Researcher: The target is a DinB-like domain-containing protein from unclassified Armatimonadota.

Target sequence: MSALDGLLLAWDRQQAMILDLLDVVSDDHMSLRALEGRMTVGEHFQHISEVRMYWLGQIAAKNPGANINGPRLPFDGTRDGLRQALEGSHAAARSYLAASLESDSAGTPYDHPALYFGHMLWHEGWHVGQIDLALERGGAELSEEWAERALWERWRGPEEWE

Starting binder: NEEVSEETKEAAEEVLEELEDLYEDFKEAVKDLKSGGSSAKKREAVYALKRAMDPKFVAFVKEYGKNEELNNAAMDIVDKVLALYPH

Predicted structure:
């Protein structure tokens, strides 16, 4: 497996983790918050997708001809809409990463496309942590077994996870 | 050449104008917070803006979201909102 293939696999596993988390949250828990004045669970998922697309938009504006392929879908207020936004933003980012990491091109606002990748992983982990706290405070704590499998063991490959 | 009737396009443009007006109203509030507000207050103002706009975006997407030109116009407004609190 090449380094490019490994990074794209990591991006796909990040997406799978986010979608599994979306699927385990019931509809009536979408309004839970980690603290008063913070995002709801649903707002965290929406924000994740919006920030992926926001920074791709900045890249496209500053680097004409950047290869960004994927629908830019607004959130429509539903769970299916959240899923579509996460899928579309994942596809758009994946297209950019696949093309730009292969060419090893420097650019702006990111000095290298790996920094976009690292930023999205960091940003999404930041919001997943708040989703986890919101669920715990709301009496909907993720089970230890589910969290170990879906959030942690997924990173160690199919031989260990299944 | 027209995938959307002129009446539908005019209705969509009215909704886009309402979204832009709401953004402009709250943009000034966010700027005022820099003079004496905390980043927590700025974040709360941006989220209040998003909560005020989201029902209009939801209605817009349900009615007009398949039209590429109109969808791009709506996403430009989303980008403006994110620029007030980018990560």
């Amino acid at each position: 497996m090449s380094a490019l293939d490994g990074l794209l696999l990591a991006w796909d596993r990040q997406q799978a983790m986010i979608l599994d988390l979306l699927d385990v949250v019931s509809d009536d828990h979408m309004s839970l918050r980690a603290l008063e004045g913070r995002m709801t669970v649903g707002e965290h998922f929406q924000h994740i997708s919006e920030v992926r697309m926001y920074w791709l938009g900045q890249i496209a504006a500053k680097n004409p001809g950047a290869n960004i392929n994927g629908p830019r879908l607004p959130f429509d207020g539903t769970r299916d809409g959240l899923r579509q936004a996460l899928e579309g933003s994942h596809a758009a980012a994946r297209s950019y990463l696949a093309a730009s990491l292969e060419s090893d091109s420097a650019g702006t606002p990111y000095d290298h496309p790996a920094l976009y990748f690292g930023h999205m992983l960091w940003h999404e982990g930041w919001h997943v942590g708040q989703i986890d706290l919101a669920l715990e405070r709301g009496g909907a704590e993720l089970s230890e077994e589910w969290a170990e499998r879906a959030l942690w063991e997924r990173w160690r490959g199919p031989e260990e996870w299944e | 050449n027209e995938e959307v009737s002129e009446e539908t396009k005019e209705a969509a443009e009215e909704v886009l104008e309402e979204l832009e007006d709401l953004y402009e109203d709250f943009k000034e509030a966010v700027k005022d917070l820099k003079s004496g507000g905390s980043s927590a207050k700025k974040r709360e103002a941006v989220y209040a803006l998003k909560r005020a706009m989201d029902p209009k975006f939801v209605a817009f997407v349900k009615e007009y979201g398949k039209n590429e030109e109109l969808n791009n116009a709506a996403m430009d407004i989303v980008d403006k909102v994110l620029a007030l609190y980018p990560h």

Modeller: All structures and binding effects here are computational predictions, not laboratory measurements.

Researcher: Met75, in the binder's third helix, packs against target Arg72. Can you tell me whether Met75Ile improves affinity?

Modeller: No, predicted affinity drops sharply, and no reliable bound structure emerges. Isoleucine branches near the backbone and may lack methionine's flexible reach toward Arg72.

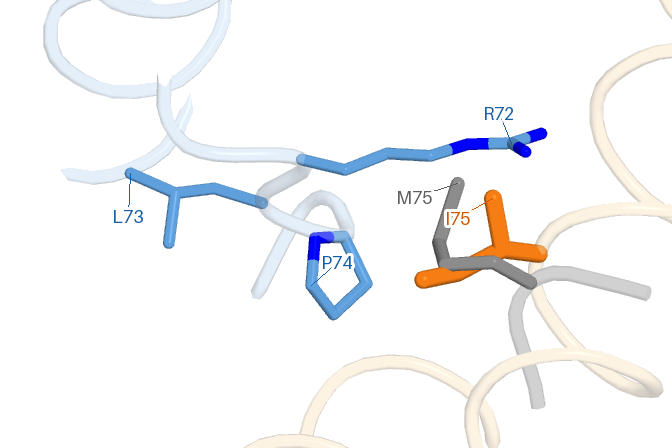
Met75Ile laid onto the baseline's pose near target Arg72, Leu73 and Pro74, with the old side chain gray, the new one orange and target residues blue. The close-ups each come from a single predicted structure, whose polar contacts are dashed; only those that persist from model to model count as bonds in the text.

Researcher: Binder Arg43, in the second helix, sits near another positive charge, target Arg38. Is Arg43His worth pursuing?

Modeller: No, it is predicted to bind worse, with an uncertain pose. Easing charge repulsion should help, so the contacts don't explain this.

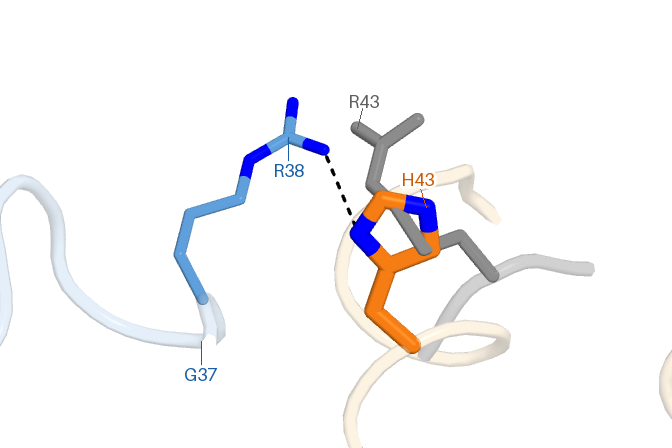
Arg43His near target Gly37 and Arg38.

Researcher: Pro86, in the binder's tail, grazes target Tyr54 and Trp55. Does Pro86Asp compromise recognition?

Modeller: Yes, predicted recognition suffers badly, and the binder has no dependable placement. Aspartate may loosen the tail while putting a charge beside aromatic rings.

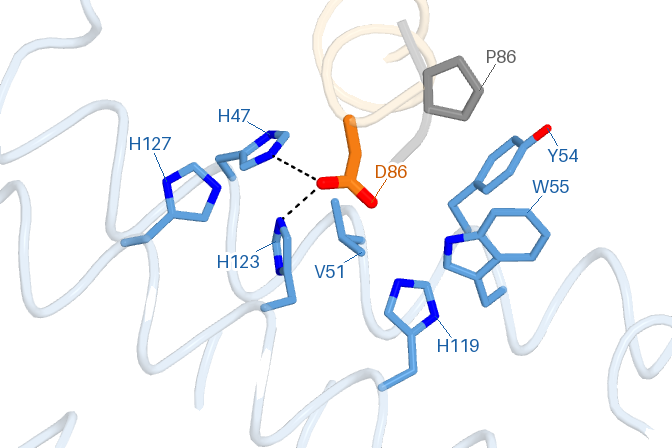
Pro86Asp with target His47, Val51, Tyr54, Trp55, His119, His123 and His127.

Researcher: Back to the methionine against target Arg72. Would Met75Pro bind less well than the baseline?

Modeller: Yes, far less well in the prediction, with no trustworthy pose. Proline also lacks methionine's reach, and probably disrupts the helix because it cannot donate a backbone hydrogen bond.

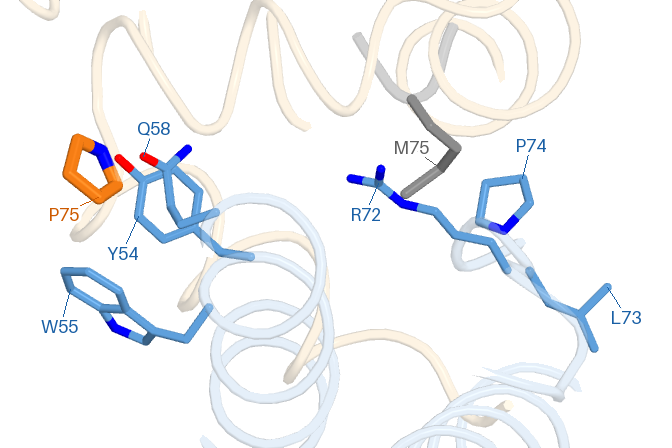
Met75Pro laid onto the baseline's pose, with target Tyr54, Trp55, Gln58, Arg72, Leu73 and Pro74.

Researcher: Glu44, in the binder's second helix, just brushes target Gly37. Does Glu44Leu improve affinity?

Modeller: No, computed affinity falls steeply, and the complex is unresolved. So light a contact hardly explains that, though the negative charge may matter near target Arg33 and Arg38.

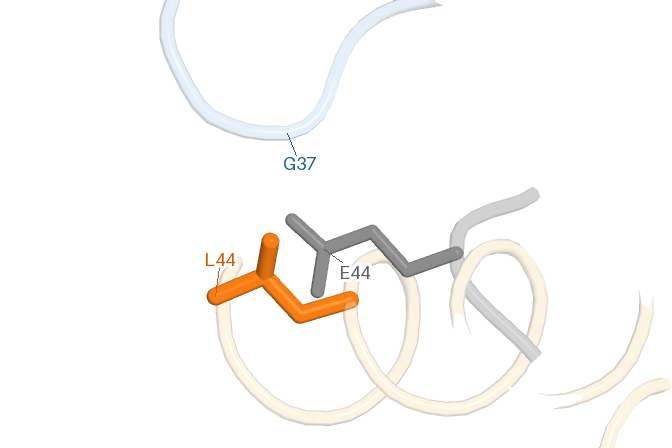
Glu44Leu beside target Gly37.

Researcher: Further along that helix, Val61 rests on target Pro74 and Asp76. Is Val61Gln worth pursuing?

Modeller: Not for binding, which is predicted to be about unchanged. Glutamine only skims target Leu73, while binder Val58 loses target Gly77 and binder Asp79 loses target Tyr54. Those contacts seem dispensable.

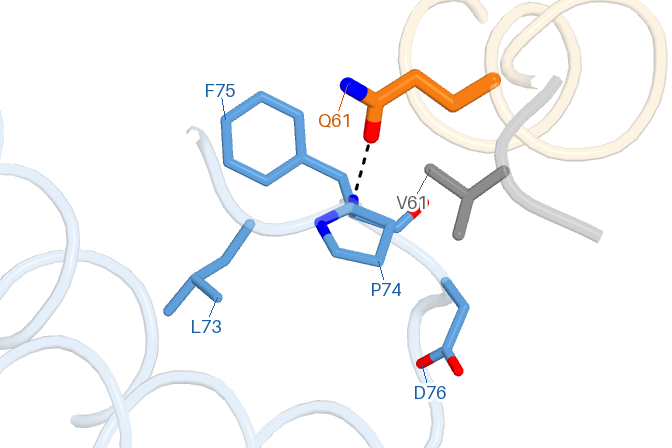
Val61Gln with target Leu73, Pro74, Phe75 and Asp76.

Researcher: Arg51, in the same helix, forms a salt bridge with target Glu43 and lies near target Arg33. Does Arg51Lys compromise recognition?

Modeller: Yes, severely in the model, leaving no convincing pose. Lysine keeps the charge, so the bridge may need arginine's longer reach and its several hydrogen-bond donors.

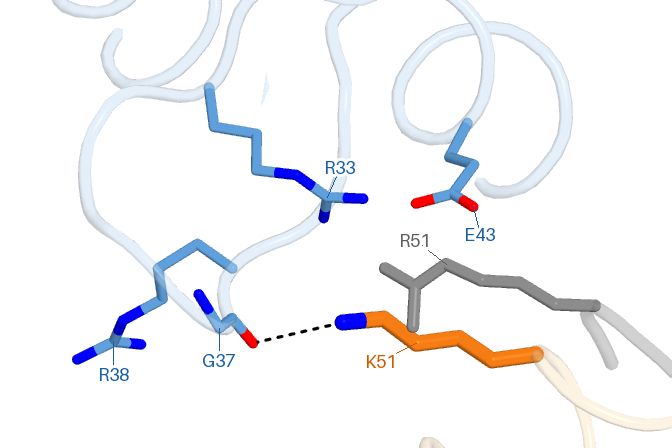
Arg51Lys with target Arg33, Gly37, Arg38 and Glu43.

Researcher: Asp79, in the binder's third helix, packs on target Tyr54 and forms a salt bridge with target Arg72. Would Asp79Tyr bind less well?

Modeller: Yes, weaker binding is expected, and its placement is unclear. A bulky, neutral ring cannot keep the salt bridge, which is the likely cost.

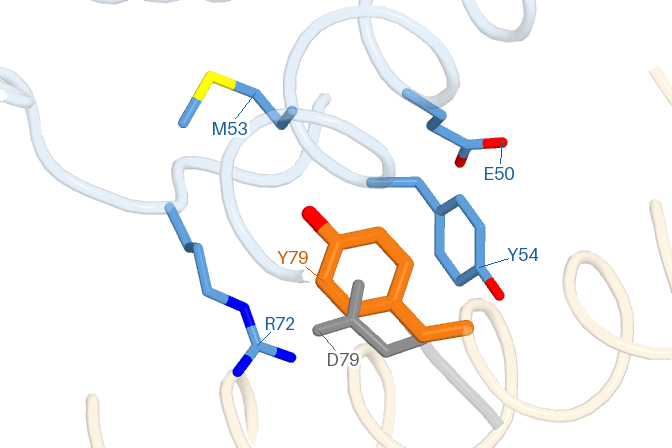
Asp79Tyr with target Glu50, Met53, Tyr54 and Arg72.

Researcher: Val58, in the binder's second helix, lies against target Asp76 and Gly77. Does Val58Ala improve affinity?

Modeller: Yes, predicted affinity improves greatly, and this becomes the baseline. Alanine packs on target Pro74 and Asp76, binder Asp54 gains target Phe75, and binder Phe57 gains Pro74. The smaller side chain probably lets the helix settle closer to this loop, and alanine also suits helices better than valine.

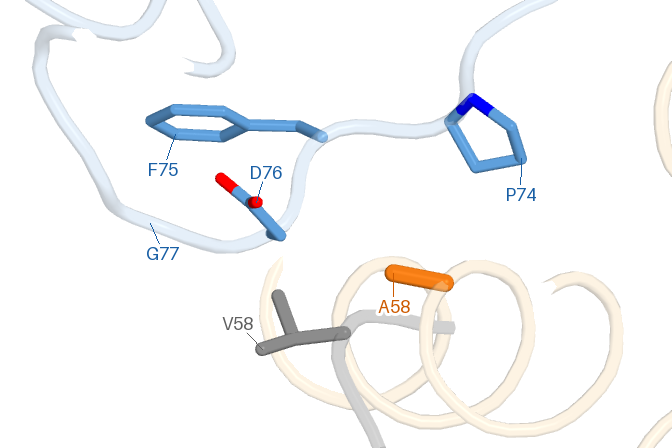
Val58Ala with target Pro74, Phe75, Asp76 and Gly77.

Researcher: Leu82, in the binder's third helix, packs against target Glu50 and Tyr54. Is adding Leu82Ile worthwhile?

Modeller: Not for binding; the prediction hardly moves, so leucine stays. Isoleucine keeps both contacts, although binder Ala58 loses target Pro74. Either hydrophobic shape seems to fit.

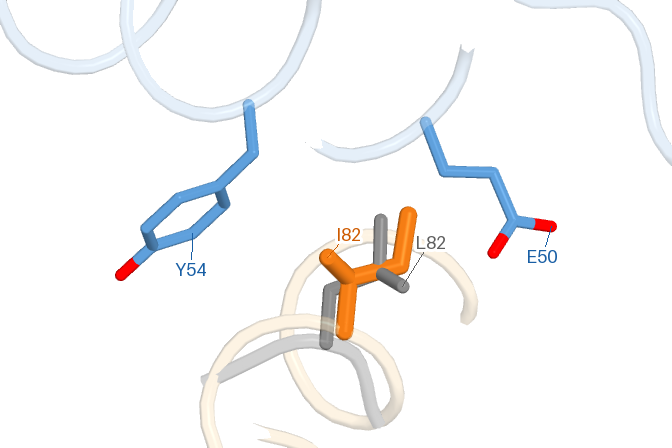
Leu82Ile against target Glu50 and Tyr54.

Researcher: Met75 still lies on target Arg72. Does Met75Phe compromise recognition?

Modeller: Yes, predicted recognition declines. Phenylalanine keeps the Arg72 contact, but binder Asp54, Phe57 and Ala58 lose their packing on target Phe75 or Pro74, and Asp54 nears the like-charged target Glu43. The rigid ring may shift the binder. All three replacements suggest that a flexible, unbranched chain fits best.

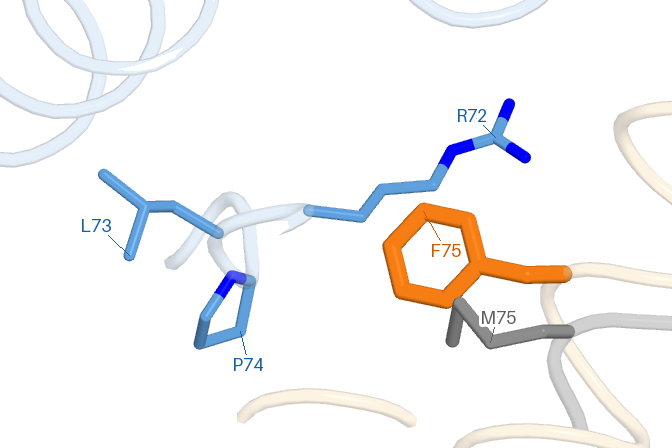
Met75Phe with target Arg72, Leu73 and Pro74.

Researcher: In this baseline, the binder's terminal His87 has a hydrogen bond to target His123 involving backbone atoms. Would His87Met bind less well?

Modeller: No, about as well by prediction, and histidine stays. Methionine makes only glancing contact with target His47, Trp126 and His127. The chain end may be mobile enough that the bond contributes little.

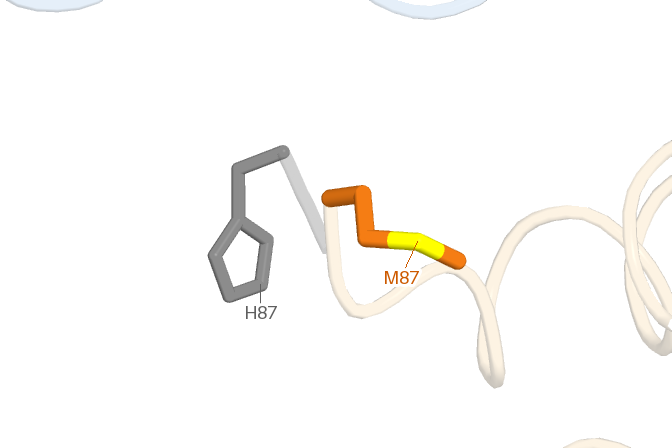
His87Met, with the baseline binder laid onto the new pose and no target residue close enough to draw.

Researcher: Val78, in the binder's third helix, scarcely reaches target Arg72. Does Val78Tyr improve affinity?

Modeller: Yes, computed affinity improves, and the mutation joins Val58Ala in the baseline. Tyrosine packs on target Glu50, Arg72 and Pro74, and hydrogen-bonds to Glu50. Its ring apparently fills space that valine leaves open, with a hydroxyl suited to the acidic partner.

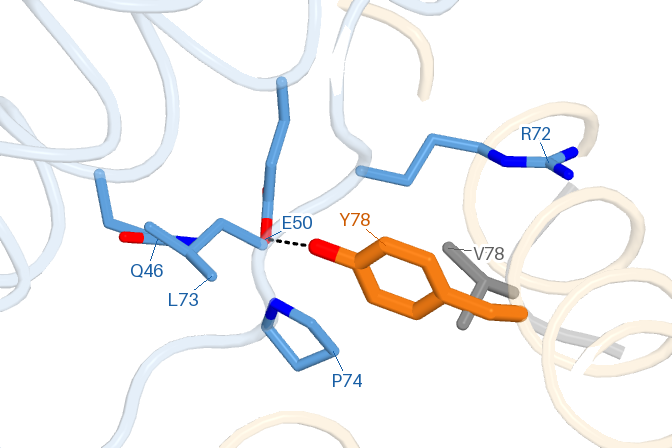
Val78Tyr with target Gln46, Glu50, Arg72, Leu73 and Pro74.

Researcher: Thr8, in the binder's first helix, has no consistent target contact. Is Thr8Ser worth pursuing?

Modeller: Not for binding, which is modelled as essentially unchanged, so threonine stays. Serine has no lasting contact either, as might be expected for a conservative change away from the interface.

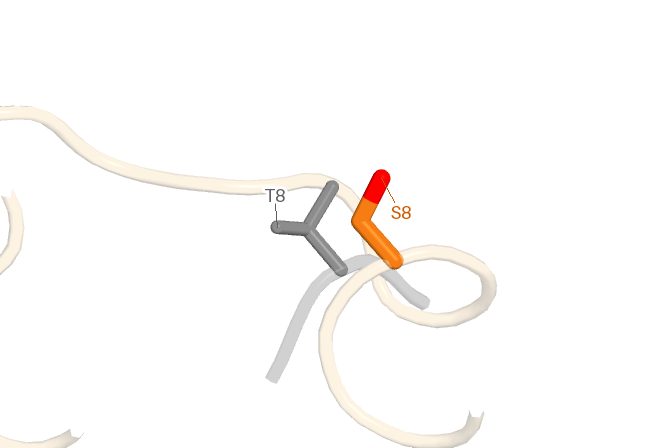
Thr8Ser, with no target residue close enough to draw.

Researcher: Phe57, in the binder's second helix, packs on target Pro74. Does Phe57Met compromise recognition?

Modeller: No, predicted recognition is about the same, and phenylalanine stays. Methionine still covers Pro74, which binder Met75 gains and binder Val61 loses. Binder Tyr78 adds packing on target Leu73 and a hydrogen bond to its backbone. Hydrophobic cover seems sufficient, with or without a ring.

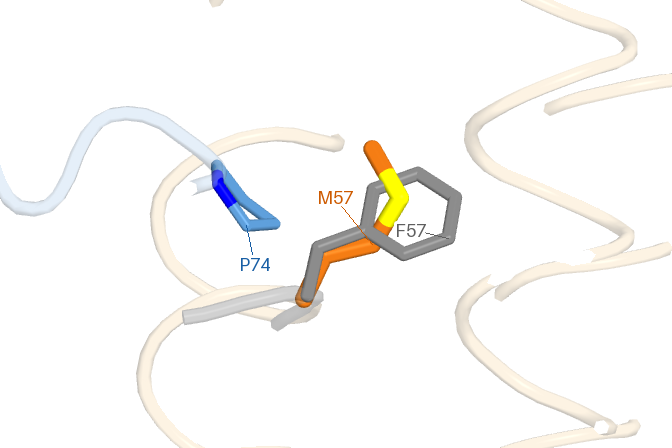
Phe57Met against target Pro74.

Researcher: Which design is best overall, and what does this target want?

Modeller: The best carries Val58Ala and Val78Tyr. It has a confidently modelled interface and is predicted to bind far better than the start.

Final binder: NEEVSEETKEAAEEVLEELEDLYEDFKEAVKDLKSGGSSAKKREAVYALKRAMDPKFAAFVKEYGKNEELNNAAMDIYDKVLALYPH

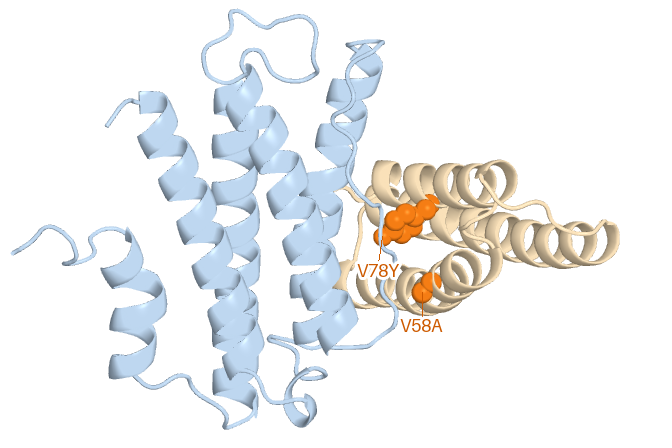
The whole final complex, with the target pale blue, the binder pale orange and side chains that differ from the start as orange spheres.

Modeller: The predictions favor close packing of the binder's second and third helices around the target's loop from Arg72 to Asp76. That means a small alanine at binder position 58, phenylalanine or methionine at 57, flexible methionine at 75, and tyrosine at 78 reaching target Glu50. Leucine or isoleucine at 82 covers target Tyr54.

They also favor keeping the salt bridges from binder Arg51 to target Glu43 and binder Asp79 to target Arg72. In the final model, binder Glu44 pairs with target Arg33. Binder Lys50 pairs with target Glu50 and binder Tyr47 covers target Gly37 to Met39, though no candidate tests those two.

On the binder, the predictions argue against isoleucine, proline or phenylalanine at 75, histidine at 43, leucine at 44, lysine at 51, tyrosine at 79 and aspartate at 86. Positions 8, 61 and 87 each tolerate the one replacement tried, without predicted gain.